The target is a YfcL family protein from Pseudomonadota.

Target sequence: MSSTSSFIEYGEQLDQRLRDMERNVPEEQLFAYSYLMGHISLVTYEEGTDVAEFNLRMNEAIEQAFNVDRLSEDDKSLISHLWHQIKA

Starting antibody Fv, numbered sequentially along each chain: VH: QVQLVESGGGLVQPGGSLRLSCAASGFTFSKYDMSWVRQAPGKGLEWVSAIIEFGGSSYYADSVKGRFTISRDNSKNTLYLQMNSLRAEDTAVYYCARLPVDIDMFGVIDVWGQGTLVTVSS VL: QSALTQPASVSGSPGQSITISCTGTSSFEIKDDYLSWYQQHPGKAPKLMIYGASKRPSGVSNRFSGSKSGNTASLTISGLQAGDEADYYCSSWDSDSYSEVFGTGTKVEIK

Folding the sequences together gives this model.
């Protein structure tokens, strides 16, 4: 089994974990879940090697997106907390 | 300039209660998570509690669960620690700690207060 | 007892380099993202020296550097000066308990 397979599988596991968690969260938090799922989807298909590389690319993507997207401070806080809660 | 100033420490008997305050200034308080860290005289640092800005979730060290309550009032830029059922082993300097929510500084204490001494003694 | 173990003391002469280790127990994995180092002078609050295992915040001398190999993190102080005499603590976020874990602390002495 290749390292690319473990990269993609990790991304799919992260997505599934977020879908499981969001079932019981308040409506105002749902944007943060969708935001992360979008980034996870994009990184998953960039063809990386392992979990460490996936996490590095995620950190870079979110940091860059925070500089250009119109996000409240509450959204940024929740997104950061969710990411650090689910990543390995 | 960024500043955290603790107050409310003092001498208290075992089984007593004390409420610590931490006044924050020089930054947007509501943008940060906050924590309490303590240090017994001559000993190392021990994490006590944290409160997450969004959602208001609170976390506690096992040694203080059920006895201590962390809270914050963003309108007053103040962090609190309510300490009940105090024990001799709670004797320590209590530090207020600021936690960035930046993606690359998660779990990092970037600003510390000067500390306030709590002494639990008969 | 702490999940992060440090030597009780490390000494060096002015101008030398010293290294302080921080080792996770068998049940505690140190992750680069969550590893920090703090300096504490007697009677003072701690100060952040290193975060993310190797990153220096603004205002911290480049004489301080951090690294990690396996489950051991290291803080290196080069060009040792009298002002470096202090206690040093590593710390790590623990995702399992949603808490901060501090190392046992190391006293640096200048001889």
């Amino acid at each position: 089994m290749s390292s690319t397979s473990s990269f993609i599988e990790y991304g799919e596991q992260l997505d599934q974990r977020l879908r499981d968690m969001e079932r019981n969260v308040p409506e105002e938090q749902l944007f943060a879940y969708s935001y992360l799922m979008g980034h996870i989807s994009l990184v998953t298909y960039e063809e990386g090697t392992d979990v460490a590389e996936f996490n590095l690319r995620m950190n870079e993507a979110i940091e860059q997106a925070f500089n250009v997207d119109r996000l409240s401070e509450d959204d940024k806080s929740l997104i950061s907390h969710l990411w650090h809660q689910i990543k390995a | 300039q960024v500043q955290l100033v603790e107050s409310g420490g003092g001498l208290v008997q075992p089984g007593g209660s004390l409420r610590l305050s931490c006044a924050a200034s020089g930054f947007t308080f509501s943008k940060y998570d906050m924590s309490w860290v303590r240090q017994a005289p001559g000993k190392g640092l021990e994490w006590v509690s944290a409160i997450i800005e969004f959602g208001g979730s609170s976390y506690y060290a096992d040694s203080v669960k059920g006895r201590f309550t962390i809270s914050r009032d963003n309108s007053k830029n103040t962090l609190y620690l309510q300490m009940n059922s105090l024990r001799a082993e709670d004797t320590a300097v209590y530090y207020c700690a600021r936690l960035p929510v930046d993606i690359d500084m998660f779990g990092v204490i970037d600003v510390w207060g000067q500390g306030t001494l709590v002494t639990v003694s008969s | 007892q702490s999940a992060l173990t440090q030597p009780a003391s490390v000494s060096g002469s002015p101008g030398q380099s010293i290294t302080i280790s921080c080792t996770g127990t068998s049940s505690f994995e140190i992750k680069d993202d969550y590893l920090s180092w703090y300096q504490q002078h007697p009677g003072k609050a701690p100060k952040l020296m290193i975060y993310g295992a190797s990153k220096r915040p603004s205002g911290v001398s480049n004489r301080f550097s951090g690294s990690k190999s396996g489950n051991t993190a290291s803080l290196t102080i080069s060009g040792l000066q009298a002002g470096d005499e202090a206690d040093y603590y590593c710390s790590s976020w623990d995702s399992d308990s949603y808490s901060e874990v501090f190392g046992t602390g190391t006293k640096v002495e200048i001889k």

All structures and binding changes described here are computational predictions that no measurement has confirmed.

## Candidate 1

Let's talk about VH Asp102→Tyr. The aspartate lies in CDR-H3 and makes no steady contact with the target. The substitution is predicted to leave binding about the same, so the starting design remains the incumbent. Tyrosine finds no lasting partner either, which probably explains why such a different side chain matters so little.

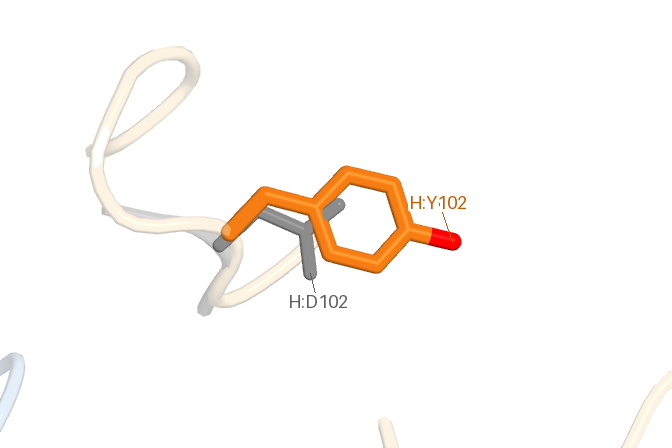
VH Asp102→Tyr, with the old side chain gray and the new one orange; target residues, blue in close-ups, are too distant to appear here. The close-ups each come from a single predicted structure, whose polar contacts are dashed; only those that persist from model to model count as bonds in the text.

## Candidate 2

This candidate combines VH Glu53→Trp/Val101→Asp/Asp102→Tyr. In CDR-H2, Glu53 sits near the like-charged target Asp74. In CDR-H3, Val101 rests against target Ser77 and hydrogen-bonds through its backbone to target Ser80, while Asp102 has no partner. The candidate versus the incumbent: stronger predicted binding. All three substitutions are carried forward.

VH Trp53 lies against target Ser77 and His81. VH Asp101 hydrogen-bonds to both while keeping the backbone bond, and VH Tyr102 grazes target Ser80 and His84. Elsewhere, VH Lys31 trades contact with target Glu73 for a salt bridge to Asp74, VH Ile103 shifts from target Trp83 to Phe66, and VH Phe54 leaves target Gln29. Relieved repulsion and new hydrogen bonds plausibly both contribute, though their shares cannot be separated.

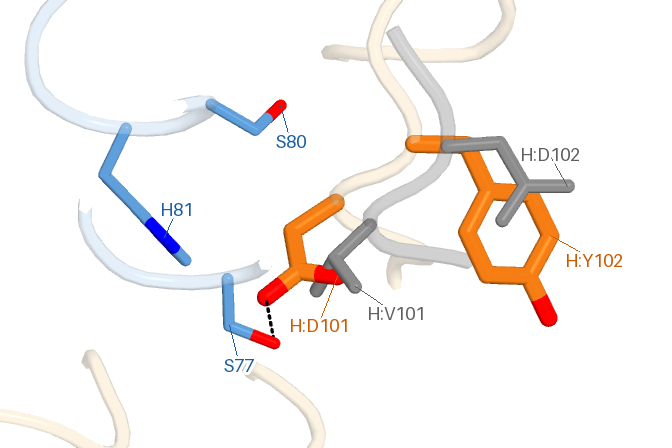
VH Val101→Asp/Asp102→Tyr beside target Ser77, Ser80 and His81.

## Candidate 3

The substitutions are VH Asp33→Asn/VH Asp104→Asn/VL Asp33→Glu. VH Asp33, in CDR-H1, hydrogen-bonds to target His81; VH Asp104, in CDR-H3, touches the like-charged target Glu63; and VL Asp33, in CDR-L1, forms a salt bridge with target Lys87. The change seems to hurt predicted binding badly, and the incumbent stays.

The candidate cannot be placed reliably on the target. Each substitution looks conservative, but removing a charge or lengthening a side chain may upset a closely fitted polar contact. Which one is responsible is unknown.

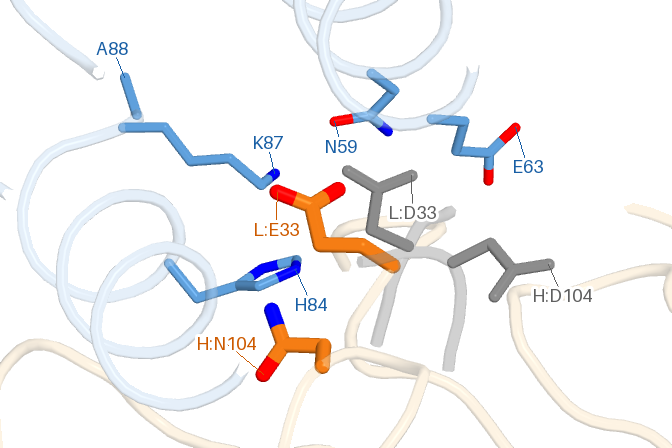
VH Asp104→Asn/VL Asp33→Glu, laid onto the incumbent's pose near target Asn59, Glu63, His84, Lys87 and Ala88.

## Candidate 4

Next comes VH Lys31→Pro/Trp53→Glu/Asp101→Pro. Lys31, in CDR-H1, pairs with target Asp74, Trp53 covers target Ser77 and His81, and Asp101 hydrogen-bonds to that same pair. If these substitutions are introduced, the predicted verdict for binding is severe impairment.

VH Pro31 touches target Glu73 and makes a backbone hydrogen bond to Ser77, but cannot form a salt bridge. VH Glu53 has no steady partner, and VH Pro101 keeps only the contact with target Ser77 and the backbone bond to Ser80. VH Ile103 also slips from target Asn59 and Phe66 toward Trp83, and VH Asp104 leaves target Glu63. The combined loss of polar bonds and aromatic contact probably accounts for the decline.

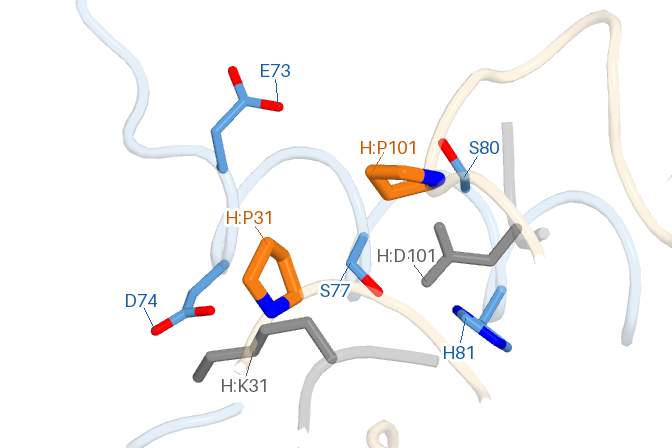
VH Lys31→Pro/Asp101→Pro with target Glu73, Asp74, Ser77, Ser80 and His81.

## Candidate 5

Let's talk about VL Tyr34→Asp. This CDR-L1 tyrosine lies against target His84 and hydrogen-bonds to both His84 and Lys87. The substitution is predicted to hurt binding greatly. No dependable binding arrangement emerges. A negative charge might seem suited to the nearby lysine, but aspartate probably lacks the reach and broad surface of the ring.

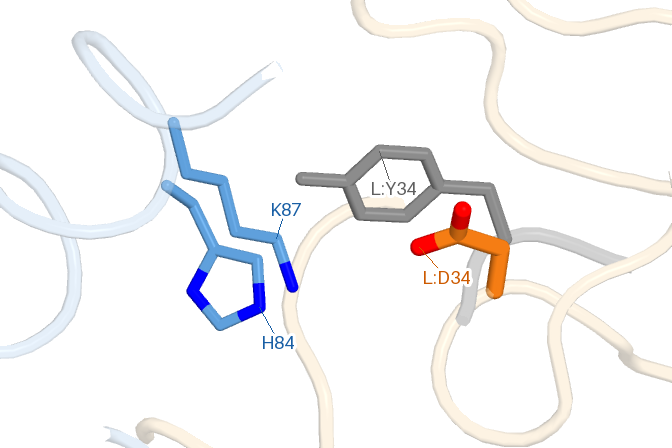
VL Tyr34→Asp near target His84 and Lys87.

## Candidate 6

VH Ile103→Val shortens a CDR-H3 side chain that nestles among target Asn59, Ile62, Glu63, Phe66 and Ser80, with backbone hydrogen bonds to Ser80 and His84. Valine versus the incumbent: far weaker predicted binding.

Valine still touches target Ile62 and Ser80 and keeps the bond to His84, but the other contacts disappear. The difference is only a methylene group, which suggests that this partly hydrophobic pocket must be filled closely.

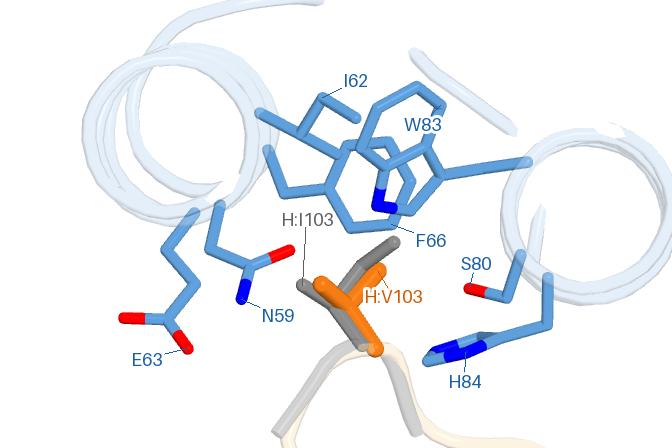
VH Ile103→Val among target Asn59, Ile62, Glu63, Phe66, Ser80, Trp83 and His84.

## Candidate 7

This candidate carries VH Lys31→His/VL Asp33→Tyr/VL Tyr34→Asn. The first two positions form salt bridges with target Asp74 and Lys87, respectively, and the third engages target His84 and Lys87. The change seems to do great harm to predicted binding.

The modelled position of the antibody becomes uncertain. Histidine is mostly neutral and tyrosine uncharged, so both salt bridges are probably forfeited, along with the ring against target His84. The individual costs remain unresolved.

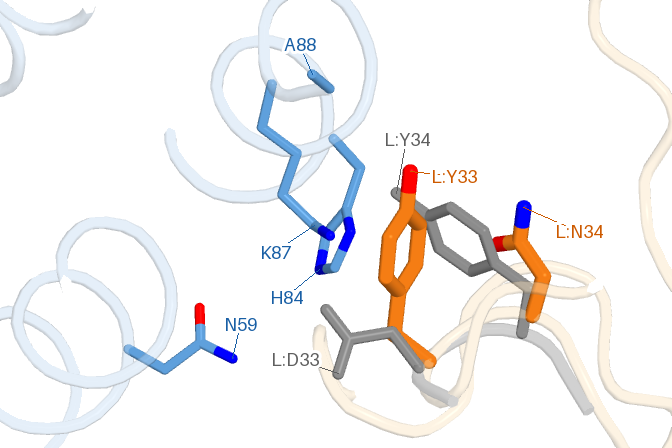
VL Asp33→Tyr/Tyr34→Asn, laid onto the incumbent's pose near target Asn59, His84, Lys87 and Ala88.

## Candidate 8

VH Ile103→Ala leaves only a methyl group where isoleucine reaches target Asn59, Ile62, Glu63, Phe66 and Ser80. If it is introduced, the predicted verdict is a large impairment. Whereas valine still yields a defined complex, alanine does not. Together, the two results suggest that the bulk of isoleucine anchors CDR-H3.

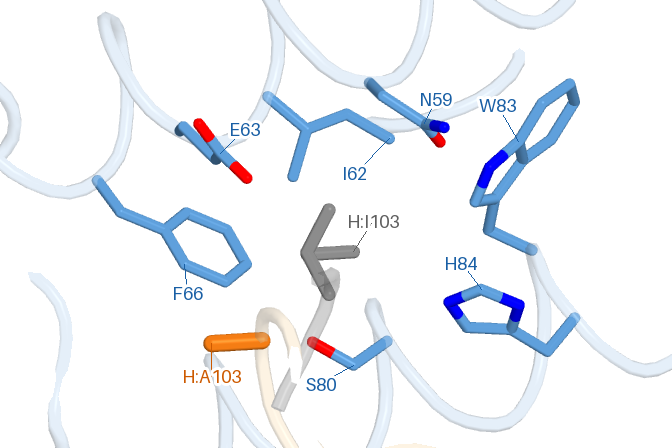
VH Ile103→Ala with target Asn59, Ile62, Glu63, Phe66, Ser80, Trp83 and His84.

## Candidate 9

Let's talk about VH Asp33→Tyr/VH Phe54→Gln/VL Asp33→Ala. VH Asp33 bonds to target His81, VH Phe54 in CDR-H2 rests on target Leu78 and His81, and VL Asp33 pairs with target Lys87. The combination is predicted to hurt binding severely.

No trustworthy complex is obtained. Tyrosine may crowd target His81, glutamine is a polar partner for a leucine, and alanine cannot form a salt bridge. Any of these could contribute.

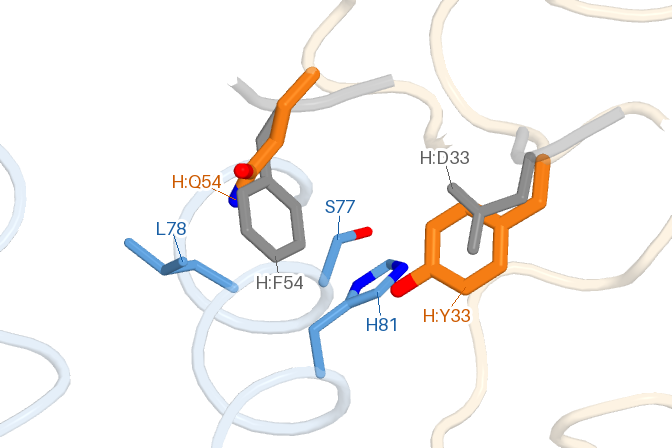
VH Asp33→Tyr/Phe54→Gln, laid onto the incumbent's pose beside target Ser77, Leu78 and His81.

## Candidate 10

VL Tyr34→Ile puts a branched aliphatic group in place of the phenol that contacts target His84 and Lys87. Isoleucine versus the incumbent: much weaker predicted binding. The candidate settles into no convincing orientation. Since aspartate fares similarly, neither polarity nor hydrophobicity alone appears sufficient. The site probably favors tyrosine's pairing of a flat ring with a hydroxyl.

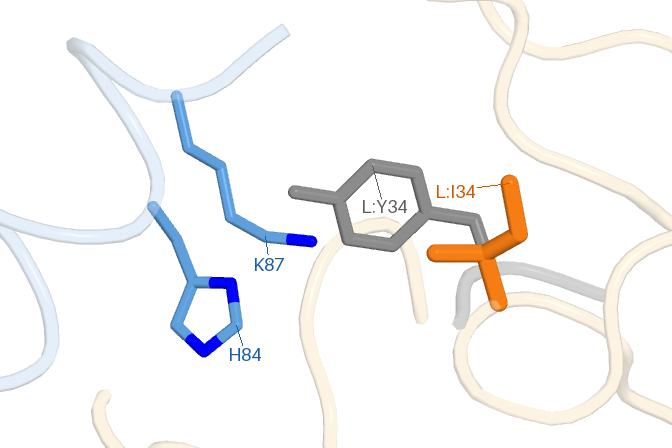
VL Tyr34→Ile near target His84 and Lys87.

## Candidate 11

Here the substitutions are VH Phe54→Leu/VH Phe106→Trp/VL Lys31→Thr. VH Phe54 touches target Leu78 and His81, VH Phe106 in CDR-H3 lies against target His81 and His84, and VL Lys31 in CDR-L1 touches target Ala88. The change seems to hurt predicted binding, and the incumbent is kept.

VH Leu54 contacts target Asp74 and Leu78, VH Trp106 adds target Ser80 to the histidines, and VL Thr31 has no steady partner. Meanwhile VH Asp101 loses its backbone bond to target Ser80, and VH Ile103 moves from target Asn59 and Phe66 toward Trp83. The larger indole may displace CDR-H3, but this candidate does not isolate that effect.

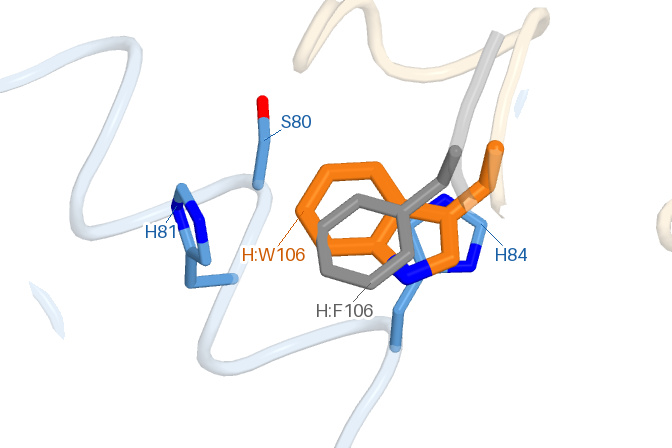
VH Phe106→Trp beside target Ser80, His81 and His84.

## Candidate 12

VH Phe54→Leu now appears alone, replacing the ring that meets target Leu78 and His81. If it is introduced, the predicted verdict for binding is improvement, and this candidate becomes the incumbent.

Leucine keeps the contact with target Leu78 and exchanges His81 for Asp74. A smaller hydrophobic group may sit more comfortably next to VH Trp53, although the contacts alone do not establish why. The decline in candidate 11 therefore probably comes from VH Trp106, VL Thr31 or both.

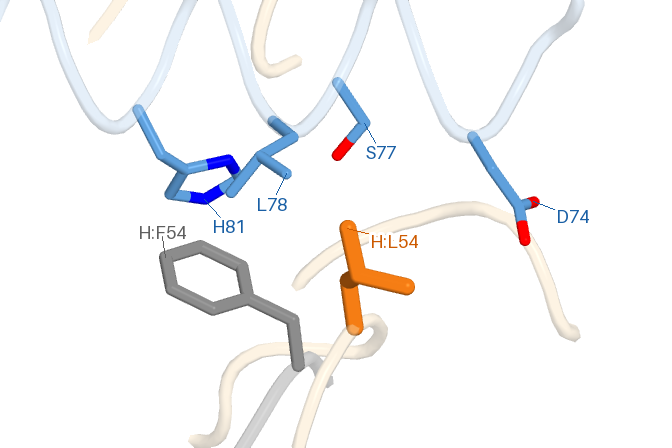
VH Phe54→Leu with target Asp74, Ser77, Leu78 and His81.

## Candidate 13

Let's talk about VH Trp53→Asn/VH Asp104→Asn/VL Tyr34→Gln. In the new incumbent, VH Trp53 covers target Asp74 and Ser77 and hydrogen-bonds to the serine. VH Asp104 adjoins target Glu63, and VL Tyr34 lies against and bonds to target His84. The combination is predicted to hurt binding greatly.

VH Asn53 preserves the bond to target Ser77, and VH Asn104 replaces repulsion with a hydrogen bond to target Glu63. However, VL Gln34 only brushes target His84 and Lys87, VH Ile103 trades target Phe66 for Trp83, and VL Tyr98 loses its hydrogen bond to target His81. The lost aromatic surface probably outweighs any polar gain.

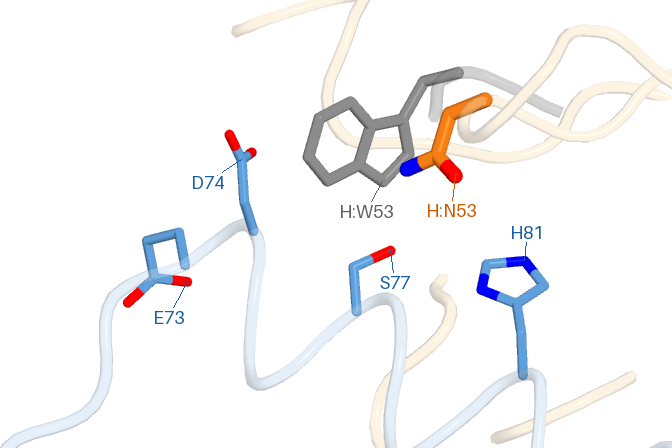
VH Trp53→Asn near target Glu73, Asp74, Ser77 and His81.

## Candidate 14

VH Asp104→Arg reverses the charge that sits against the acidic target Glu63. Arginine versus the incumbent: far weaker predicted binding. No reliable complex forms in the model, despite the apparent opportunity for a salt bridge. The contacts do not explain this. Arginine may be too large, or aspartate may help shape the loop that presents VH Ile103.

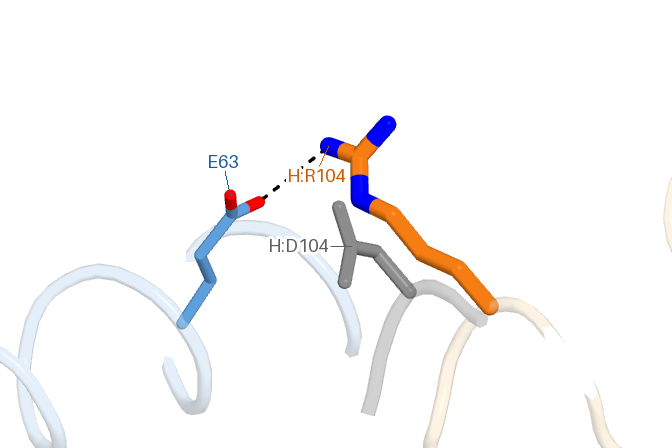
VH Asp104→Arg beside target Glu63.

## Candidate 15

VH Asp33→Thr alters the CDR-H1 residue that hydrogen-bonds to target His81. The change seems to hurt predicted binding heavily, leaving the antibody without a well-defined placement. Threonine can form hydrogen bonds, but its shorter, neutral side chain probably cannot reproduce the carboxylate's interaction with histidine. This also fits the asparagine and tyrosine candidates, though both carry other substitutions.

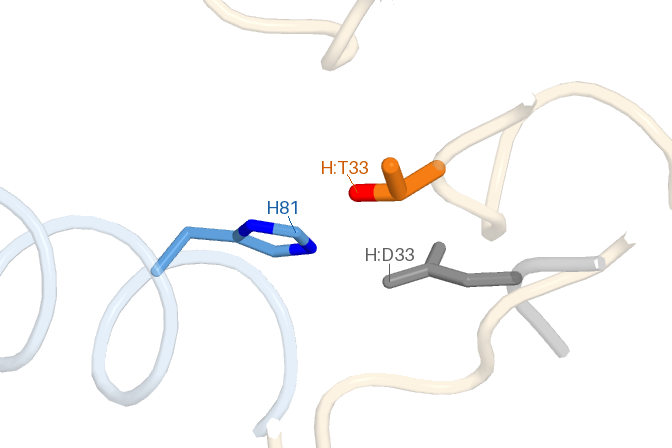
VH Asp33→Thr next to target His81.

## Candidate 16

VL Ser95→Arg enlarges a CDR-L3 residue that makes only glancing contact with target His84. If it is introduced, the predicted verdict is impairment. Arginine touches target Gln85 and hydrogen-bonds to the backbone of Gln85 and Lys87, but also approaches target Arg17. Repulsion between the arginines, and the cost of immobilizing a long side chain, may exceed the value of the new bonds.

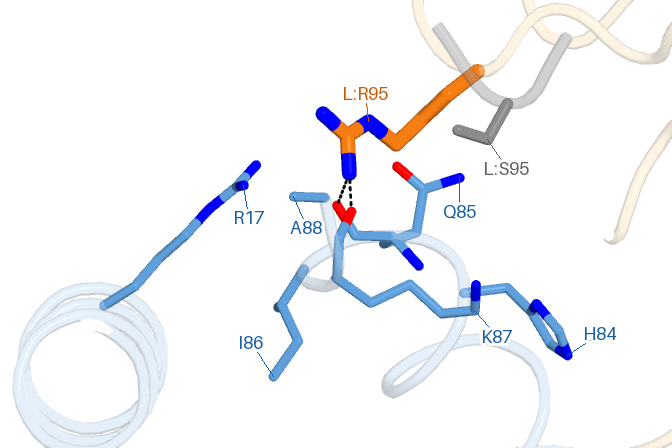
VL Ser95→Arg with target Arg17, His84, Gln85, Ile86, Lys87 and Ala88.

## Candidate 17

Let's talk about VH Phe106→Pro. The phenyl ring lies against target His81 and His84. The substitution is predicted to hurt binding severely, and the incumbent stays. The model offers no credible arrangement of the partners. Proline removes the aromatic face and constrains the CDR-H3 backbone, and either could be responsible.

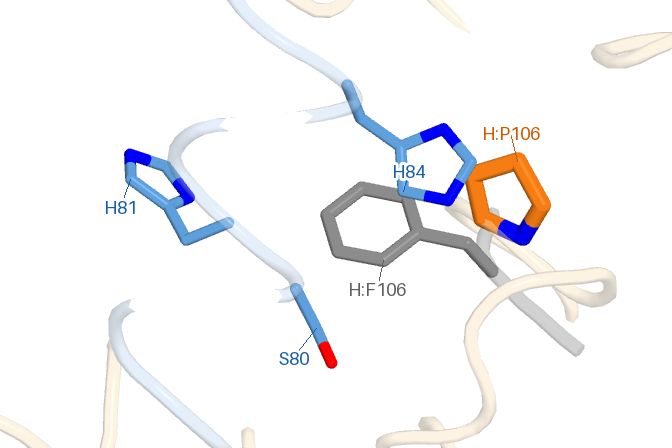
VH Phe106→Pro near target Ser80, His81 and His84.

## What the target favors

The best design is candidate 12, carrying VH Glu53→Trp/Phe54→Leu/Val101→Asp/Asp102→Tyr. It is predicted to bind far better than the starting design, with moderate confidence in the modelled interface.

Final sequence: VH: QVQLVESGGGLVQPGGSLRLSCAASGFTFSKYDMSWVRQAPGKGLEWVSAIIWLGGSSYYADSVKGRFTISRDNSKNTLYLQMNSLRAEDTAVYYCARLPDYIDMFGVIDVWGQGTLVTVSS VL: QSALTQPASVSGSPGQSITISCTGTSSFEIKDDYLSWYQQHPGKAPKLMIYGASKRPSGVSNRFSGSKSGNTASLTISGLQAGDEADYYCSSWDSDSYSEVFGTGTKVEIK

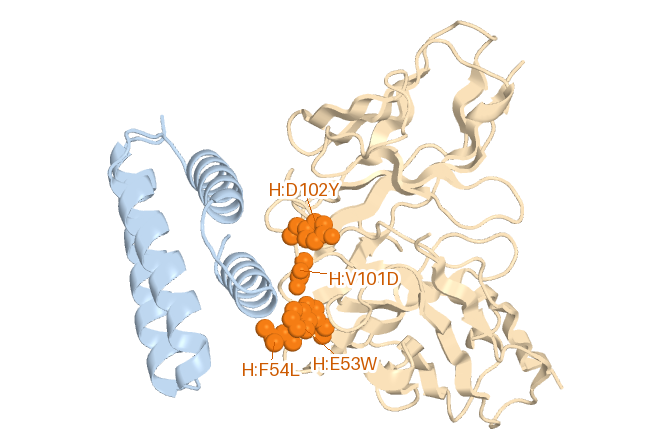
The final complex, with the target pale blue, the binder pale orange and the side chains that differ from the start as orange spheres.

The predictions favor a binder that surrounds target His81 and His84 with rings and hydrogen-bonding groups. VH Asp33 and VL Tyr98 bond to His81, VH Ile52 rests against it, VH Phe106 spans both histidines, and VL Tyr34 offers His84 a ring and a hydroxyl. Alongside, the pocket formed by target Asn59, Ile62, Phe66 and Ser80 favors the full bulk of VH Ile103.

Along target Asp74, Ser77 and Leu78, the preferred arrangement is a large aromatic at VH position 53, leucine at VH 54 and a small hydrogen-bond acceptor at VH 101, although only the leucine's benefit is isolated. Salt bridges flank the site, from VH Lys31 to target Asp74 and from VL Asp33 to target Lys87. VH position 102 appears tolerant.

The predictions argue against shrinking VH Ile103, removing the rings of VH Phe106 or VL Tyr34, and replacing VH Asp33. They also disfavor arginine at VL 95, near target Arg17, and at VH 104, even though target Glu63 offers an opposite charge. On this surface, a close fit appears to matter more than charge matching alone.